Editing a minibinder against a DUF4326 domain-containing protein

The starting design is a 91-residue helical minibinder that rests its second and third helices mostly against loops of its target, a DUF4326 domain-containing protein from Gammaproteobacteria. All structures and binding effects described here are computed, not measured.

Target: MTLVVNKDKGDKFDVYIGRGTIWGNPYQIGVDGDRDEVIRKFKYDFDKGFLKPFDNIEKNALSLKGKIIACHCKPYACHGDVIADYINSLDDGE

Starting binder: MNLPEEVLRFARKWRDRFRALALRGASPEETLRLAKEMDRAQEMIDVDSPDYQEFVNAMHLHENDSYNNGGLKARIVAEFLKRYIELSENQ

Here is the predicted structure of the unmutated complex.
Amino acid sequence: MTLVVNKDKGDKFDVYIGRGTIWGNPYQIGVDGDRDEVIRKFKYDFDKGFLKPFDNIEKNALSLKGKIIACHCKPYACHGDVIADYINSLDDGE
Amino acid sequence: MNLPEEVLRFARKWRDRFRALALRGASPEETLRLAKEMDRAQEMIDVDSPDYQEFVNAMHLHENDSYNNGGLKARIVAEFLKRYIELSENQ
């Protein structure tokens, strides 16, 4: 199960998902909306496959499966929740 | 490794700041504050480069590993940045 942590809390993590990586939220709080709005914009783009990870989603999703992914936001909502929910939904089997 | 010039300017600035901090014998708290400033500055860089993506990933993992192995040391951060600068300049 892929888990989201806040890097600033000192928890160990495997993968950074902040700005500068393919997983970063391109929408900035205070510029593109408040926290909830930038996450909704991220989710819309993510769900439509508009973001960089979808250039090779099979490889990129596999790289996060079962990993601890790090942002700067928790316990507040963050774009990492959208990513983790997606990755964890892939384990529904087949 | 071929970092964009914007990223090299970032790396040189922060290498020098961490080097100066190390020479002063700064506290772990001062080192952590400077690292958080560096993280904020890194997130403002808007370049589309696979080498930058690799650098960003490495930078944050390096910080995380240091936190878990005796705390963040200014000299070690400066050496990390120096290595990436050299890799890019010695292409």

From binder helix 2, Asp39 forms a salt bridge with target Lys7, while Gln42 and Glu43 hold target Arg19. In the following loop, binder Asp48 pairs with target Lys52. Helix 3 lies across the target's Lys7, Phe13, Tyr16 and Gly20. Each variant is made from the running best, initially this design, and compared with it. Edited residues always belong to the binder.

The first variant changes glutamine 42 to tyrosine. The helix 2 glutamine hydrogen-bonds to the backbone of target Arg19. Predicted affinity decreases sharply, and no reliable bound arrangement emerges. A rigid ring probably cannot place a polar group where the amide sat.

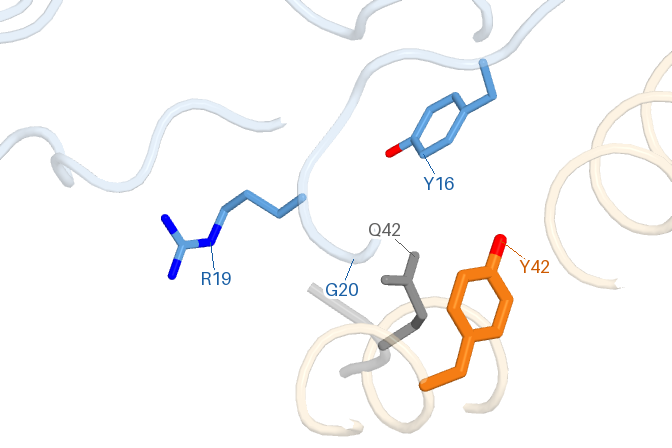
Glutamine 42 to tyrosine near target Tyr16, Arg19 and Gly20, with the old side chain gray, the new one orange and target residues blue. Only one of the repeated predictions is pictured each time, with dashes for its possible hydrogen bonds; some don't hold up in repeat predictions, and the text doesn't count them.

On helix 3, the next edit takes tyrosine 52 to tryptophan. The tyrosine lies against target Gly20. This variant comes out far behind in the prediction, with its placement uncertain. Glycine leaves the backbone exposed for a ring to rest on, but the larger indole may not fit.

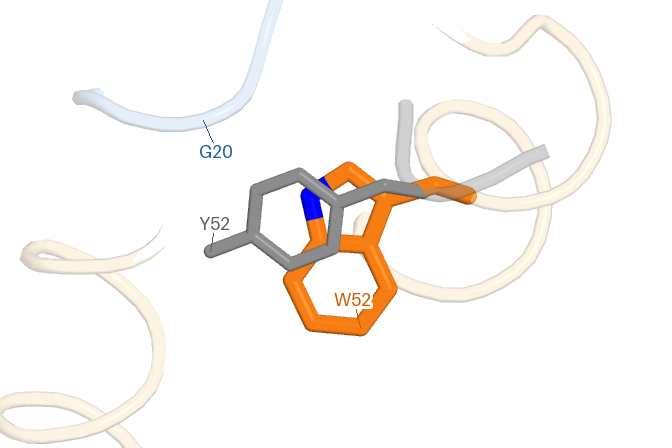
Tyrosine 52 to tryptophan, shown with target Gly20.

Further along helix 3, asparagine 68 only grazes target Gly10 and Lys12. Changing asparagine 68 to lysine leaves predicted affinity about the same. The lysine packs against target Lys12, though neighboring positive charges may cancel any benefit.

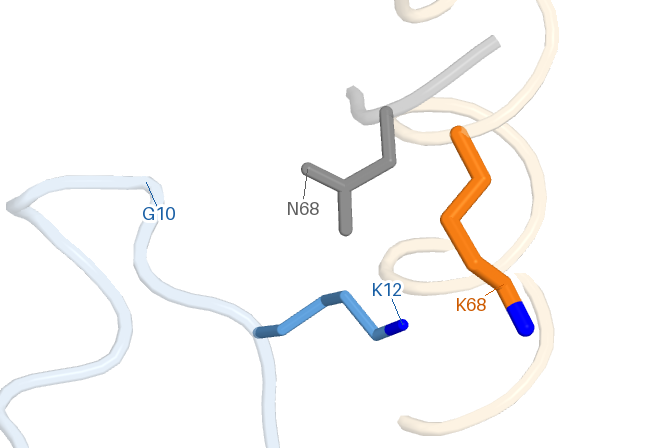
Asparagine 68 to lysine beside target Gly10 and Lys12.

Another variant changes the same lightly engaged asparagine 68 to arginine. The prediction is essentially level. Arginine also leans on target Lys12, suggesting that this packing from a positive side chain adds little. Asparagine stays.

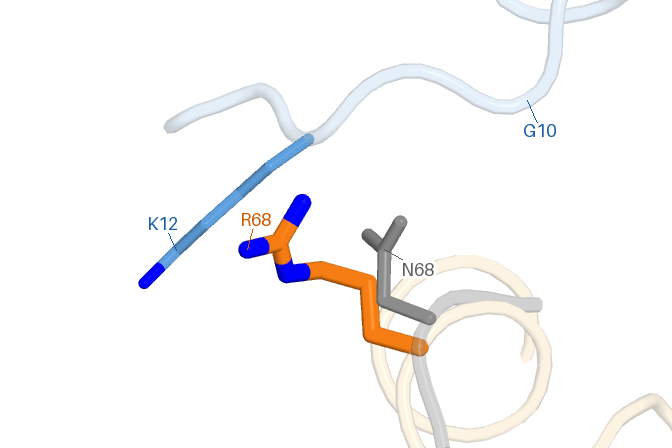
Asparagine 68 to arginine beside target Gly10 and Lys12.

Next comes leucine 61 to phenylalanine, at a helix 3 position that packs against target Phe13. Predicted affinity decreases steeply, and the complex cannot be modelled with confidence. Aromatic rings often pair well, but this spot may only have room for leucine's smaller shape.

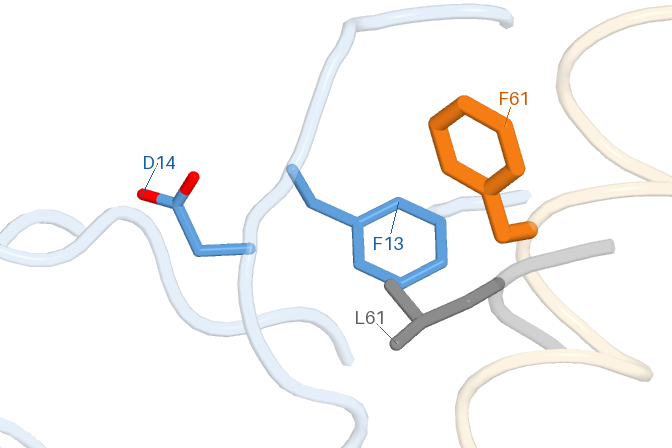
Leucine 61 to phenylalanine near target Phe13 and Asp14.

One variant combines histidine 60 to asparagine, glutamate 63 to arginine and tyrosine 67 to arginine, all on helix 3. The histidine hydrogen-bonds to target Lys7 and packs against it and Tyr16. The glutamate forms a salt bridge with that lysine, which the tyrosine just brushes. The combination falls far behind in the prediction and has no dependable placement. Added positive charge around Lys7 is a plausible cause, though the edits cannot be separated here.

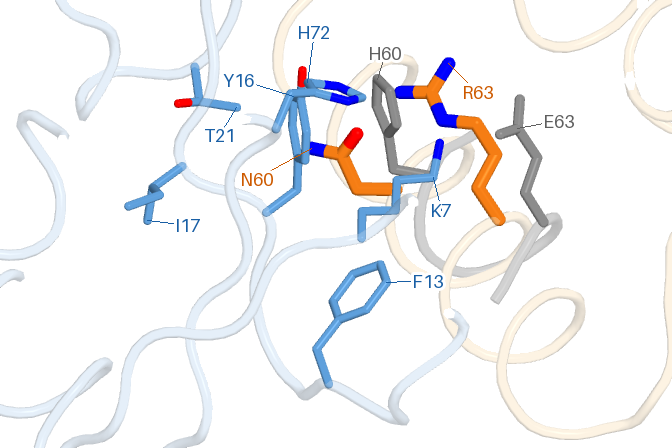
Histidine 60 to asparagine and glutamate 63 to arginine, laid onto the earlier design's pose, with target Lys7, Phe13, Tyr16 and His72.

A single edit then takes glutamate 63 to tyrosine. Besides pairing with the charge of target Lys7, the glutamate packs along its side chain. A large decrease in predicted affinity follows, leaving the binder's position unresolved. A neutral ring presumably cannot replace the salt bridge.

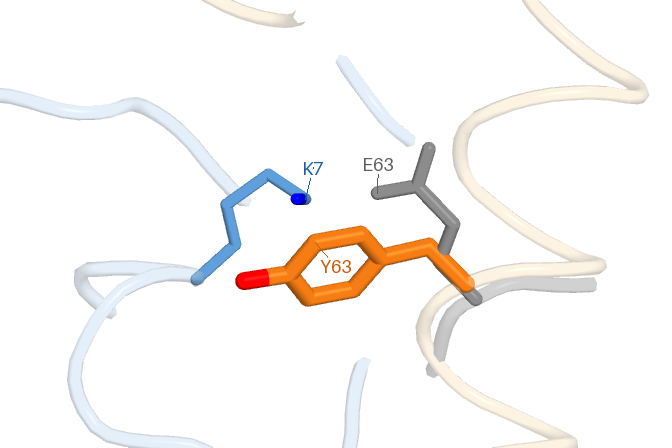
Glutamate 63 to tyrosine, shown with target Lys7.

The next variant joins glutamate 43 to aspartate, glutamine 53 to glutamate and histidine 60 to asparagine. Glu43 hydrogen-bonds to target Tyr16, packs on Arg19 and bonds to it through its own backbone. Gln53, on helix 3, skims target Gly20, Thr21, Ile22 and Lys52, while His60 spans Lys7 and Tyr16. Predicted affinity decreases greatly, with no trustworthy complex to inspect. Both variants containing Asn60 fare badly, which casts suspicion on that edit without isolating it.

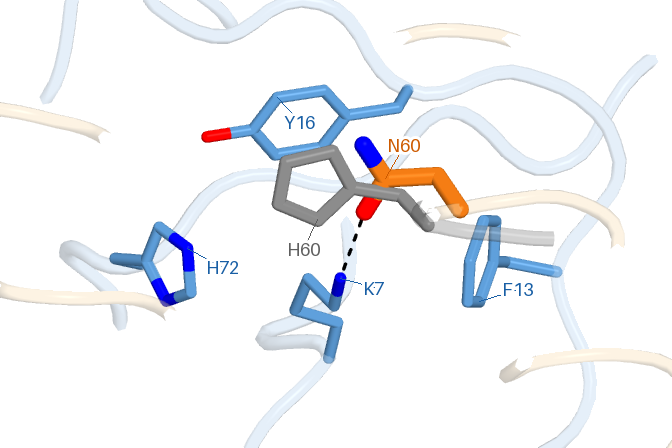
Histidine 60 to asparagine among target Lys7, Phe13, Tyr16 and His72.

Changing glutamate 43 to lysine reverses the charge beside target Tyr16 and Arg19. The variant comes out behind in the prediction. Lysine keeps the backbone hydrogen bond to Arg19 and packs on target His72, but loses the Tyr16 bond and the Arg19 packing. Repulsion from the arginine is a likely cost.

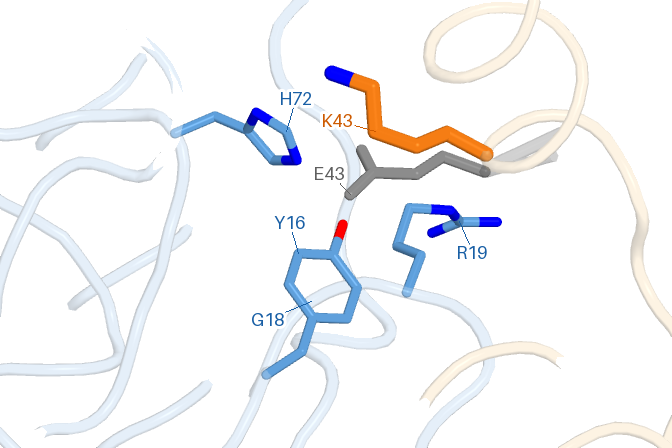
Glutamate 43 to lysine near target Tyr16, Gly18, Arg19 and His72.

Back at the salt bridge with target Lys7, an edit changes glutamate 63 to methionine. Predicted affinity decreases heavily, and no convincing complex forms in the model. Methionine is flexible and similar in length, so the missing charge seems more important than shape.

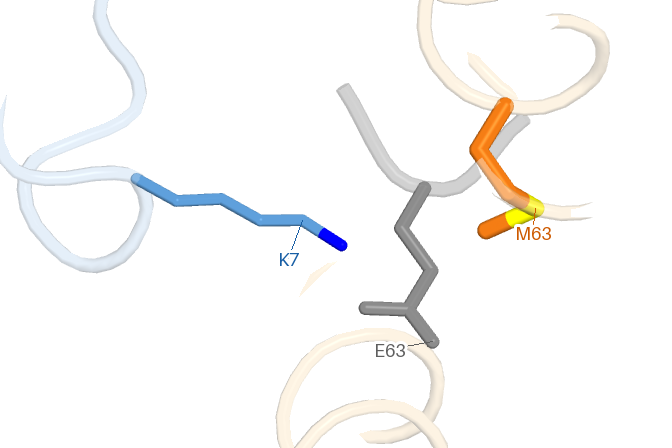
Glutamate 63 to methionine, shown with target Lys7.

In the middle of helix 3, asparagine 57 makes only glancing contact with target Tyr16 and Thr21. With asparagine 57 to glutamine, predicted affinity increases. The glutamine packs against target Val15 and Tyr16 and hydrogen-bonds to the Tyr16 backbone. One extra methylene apparently brings the amide within reach. This variant becomes the running best.

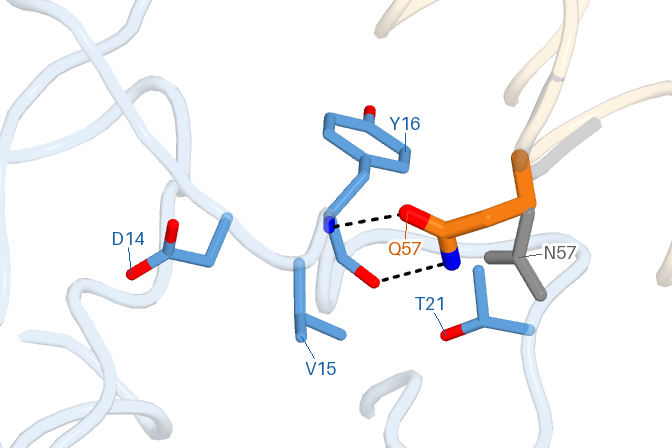
Asparagine 57 to glutamine near target Asp14, Val15, Tyr16 and Thr21.

The following variant combines aspartate 39 to glutamate, aspartate 48 to arginine and glutamine 57 to glutamate. Asp39 pairs with target Lys7, packs on His72 and sits near the like-charged Asp8. Asp48 pairs with target Lys52, and Gln57 holds Val15 and Tyr16. In the prediction the variant lands far behind, without a credible placement. Arginine could repel Lys52, and glutamate lacks glutamine's hydrogen-bond donor, but no single edit can be blamed.

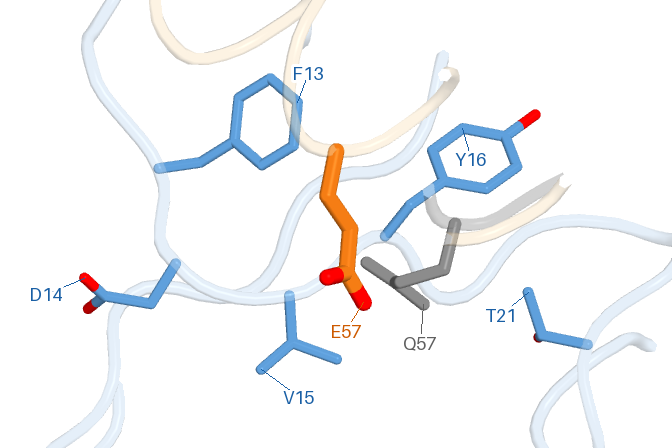
Glutamine 57 to glutamate, laid onto the earlier design's pose, with target Phe13, Asp14, Val15, Tyr16 and Thr21.

The next edit is asparagine 68 to glutamine, again at the position that grazes target Gly10 and Lys12. It comes out ahead in the prediction. Glutamine packs on Lys12 and hydrogen-bonds to the Gly10 backbone, although binder Lys36 loses its packing against target Asp8. Since lysine and arginine also reached Lys12, the hydrogen bond and neutral charge probably make the difference. Gln68 joins Gln57 in the running best.

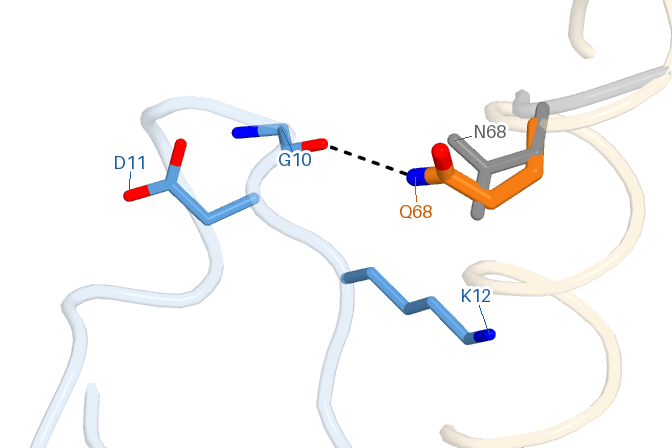
Asparagine 68 to glutamine beside target Gly10, Asp11 and Lys12.

Serine 49 to aspartate, glutamine 53 to asparagine and isoleucine 76 to leucine arrive together. Neither Ser49, in the loop, nor Ile76, on helix 4, has lasting contact with the target, and Gln53 only skims the region around target Gly20. Predicted affinity increases. Asn53 hydrogen-bonds to the Gly20 backbone and packs on target Thr21, while Asp49 and Leu76 still make no steady contact. The shorter amide may fit better, but the gain belongs to the set, and all three edits are carried forward.

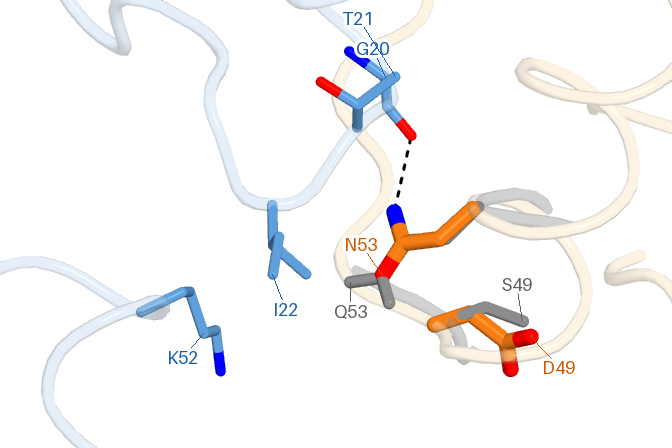
Glutamine 53 to asparagine and serine 49 to aspartate, with target Gly20, Thr21, Ile22 and Lys52.

Changing tyrosine 52 to serine removes the ring that rests on target Gly20. Predicted affinity decreases. Serine hardly reaches the glycine, and new contacts from binder Asp48 to target Lys52 and binder Asn64 to target Lys12 do not compensate. Together with the tryptophan result, this suggests the site suits a ring of tyrosine's size.

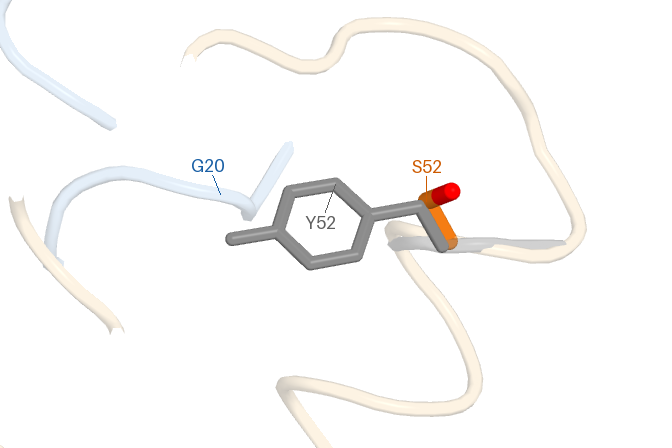
Tyrosine 52 to serine, shown with target Gly20.

Another edit takes glutamate 43 to glycine. In the running best, this glutamate hydrogen-bonds to target His72 as well as Tyr16, and still engages Arg19. Predicted affinity holds roughly steady. Only the backbone hydrogen bond to Arg19 remains, so the contacts do not explain the tie. Lysine's earlier setback may owe more to its charge than to lost contacts. The glutamate is retained.

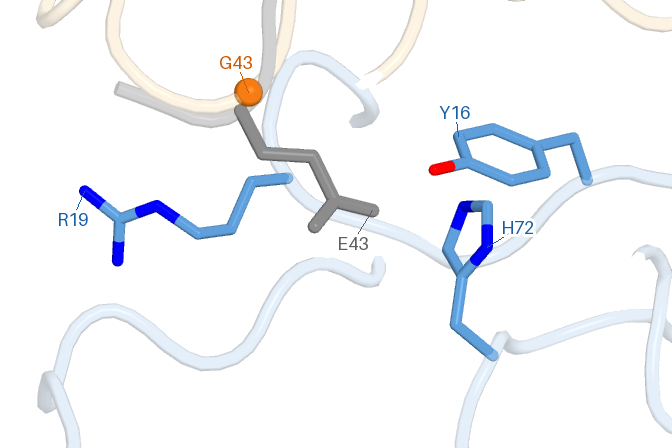
Glutamate 43 to glycine near target Tyr16, Arg19 and His72.

The edit of glutamate 63 to arginine is now made alone, replacing the salt-bridge partner of target Lys7. It comes out far behind in the prediction. The arginine puts positive charge close to Lys7, and binder Asn64 loses a hydrogen bond to the backbone of target Asp11. Like tyrosine and methionine, it points to a need for negative charge here.

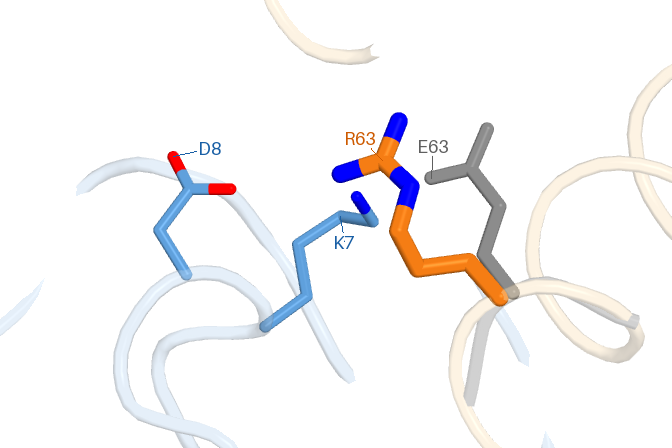
Glutamate 63 to arginine near target Lys7 and Asp8.

The best design overall carries Asp49, Asn53, Gln57, Gln68 and Leu76. It comes out far ahead of the start in the prediction, with a confidently modelled interface.

Final binder: MNLPEEVLRFARKWRDRFRALALRGASPEETLRLAKEMDRAQEMIDVDDPDYNEFVQAMHLHENDSYQNGGLKARLVAEFLKRYIELSENQ

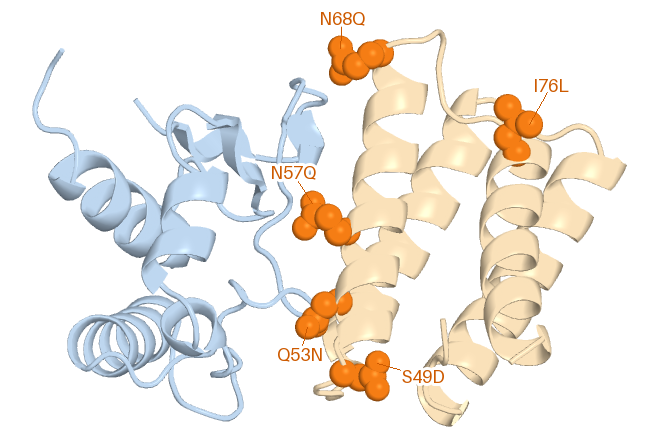
The final complex, with the target pale blue, the binder pale orange and side chains that differ from the start as orange spheres.

Against this target, the predictions favor an acidic partner for target Lys7, most clearly binder Glu63. Binder Asp39 and His60 also engage that lysine, and Asp48 pairs with target Lys52, although these three were changed only in combinations. The predictions also favor packing residues of well-matched size: tyrosine at 52 over target Gly20 and leucine at 61 against target Phe13.

Along the target's exposed loop backbone, the modelled interface relies on neutral amides of suitable length. Binder Gln42 reaches target Arg19, Asn53 reaches Gly20, Gln57 reaches Tyr16, Asn64 reaches Asp11 and Phe13, and Gln68 reaches Gly10. Position 43 tolerates losing its side chain. The predictions argue against positive charge at 43 or 63, neutral replacements at 63, bulkier rings at 42, 52 or 61, and a small side chain at 52.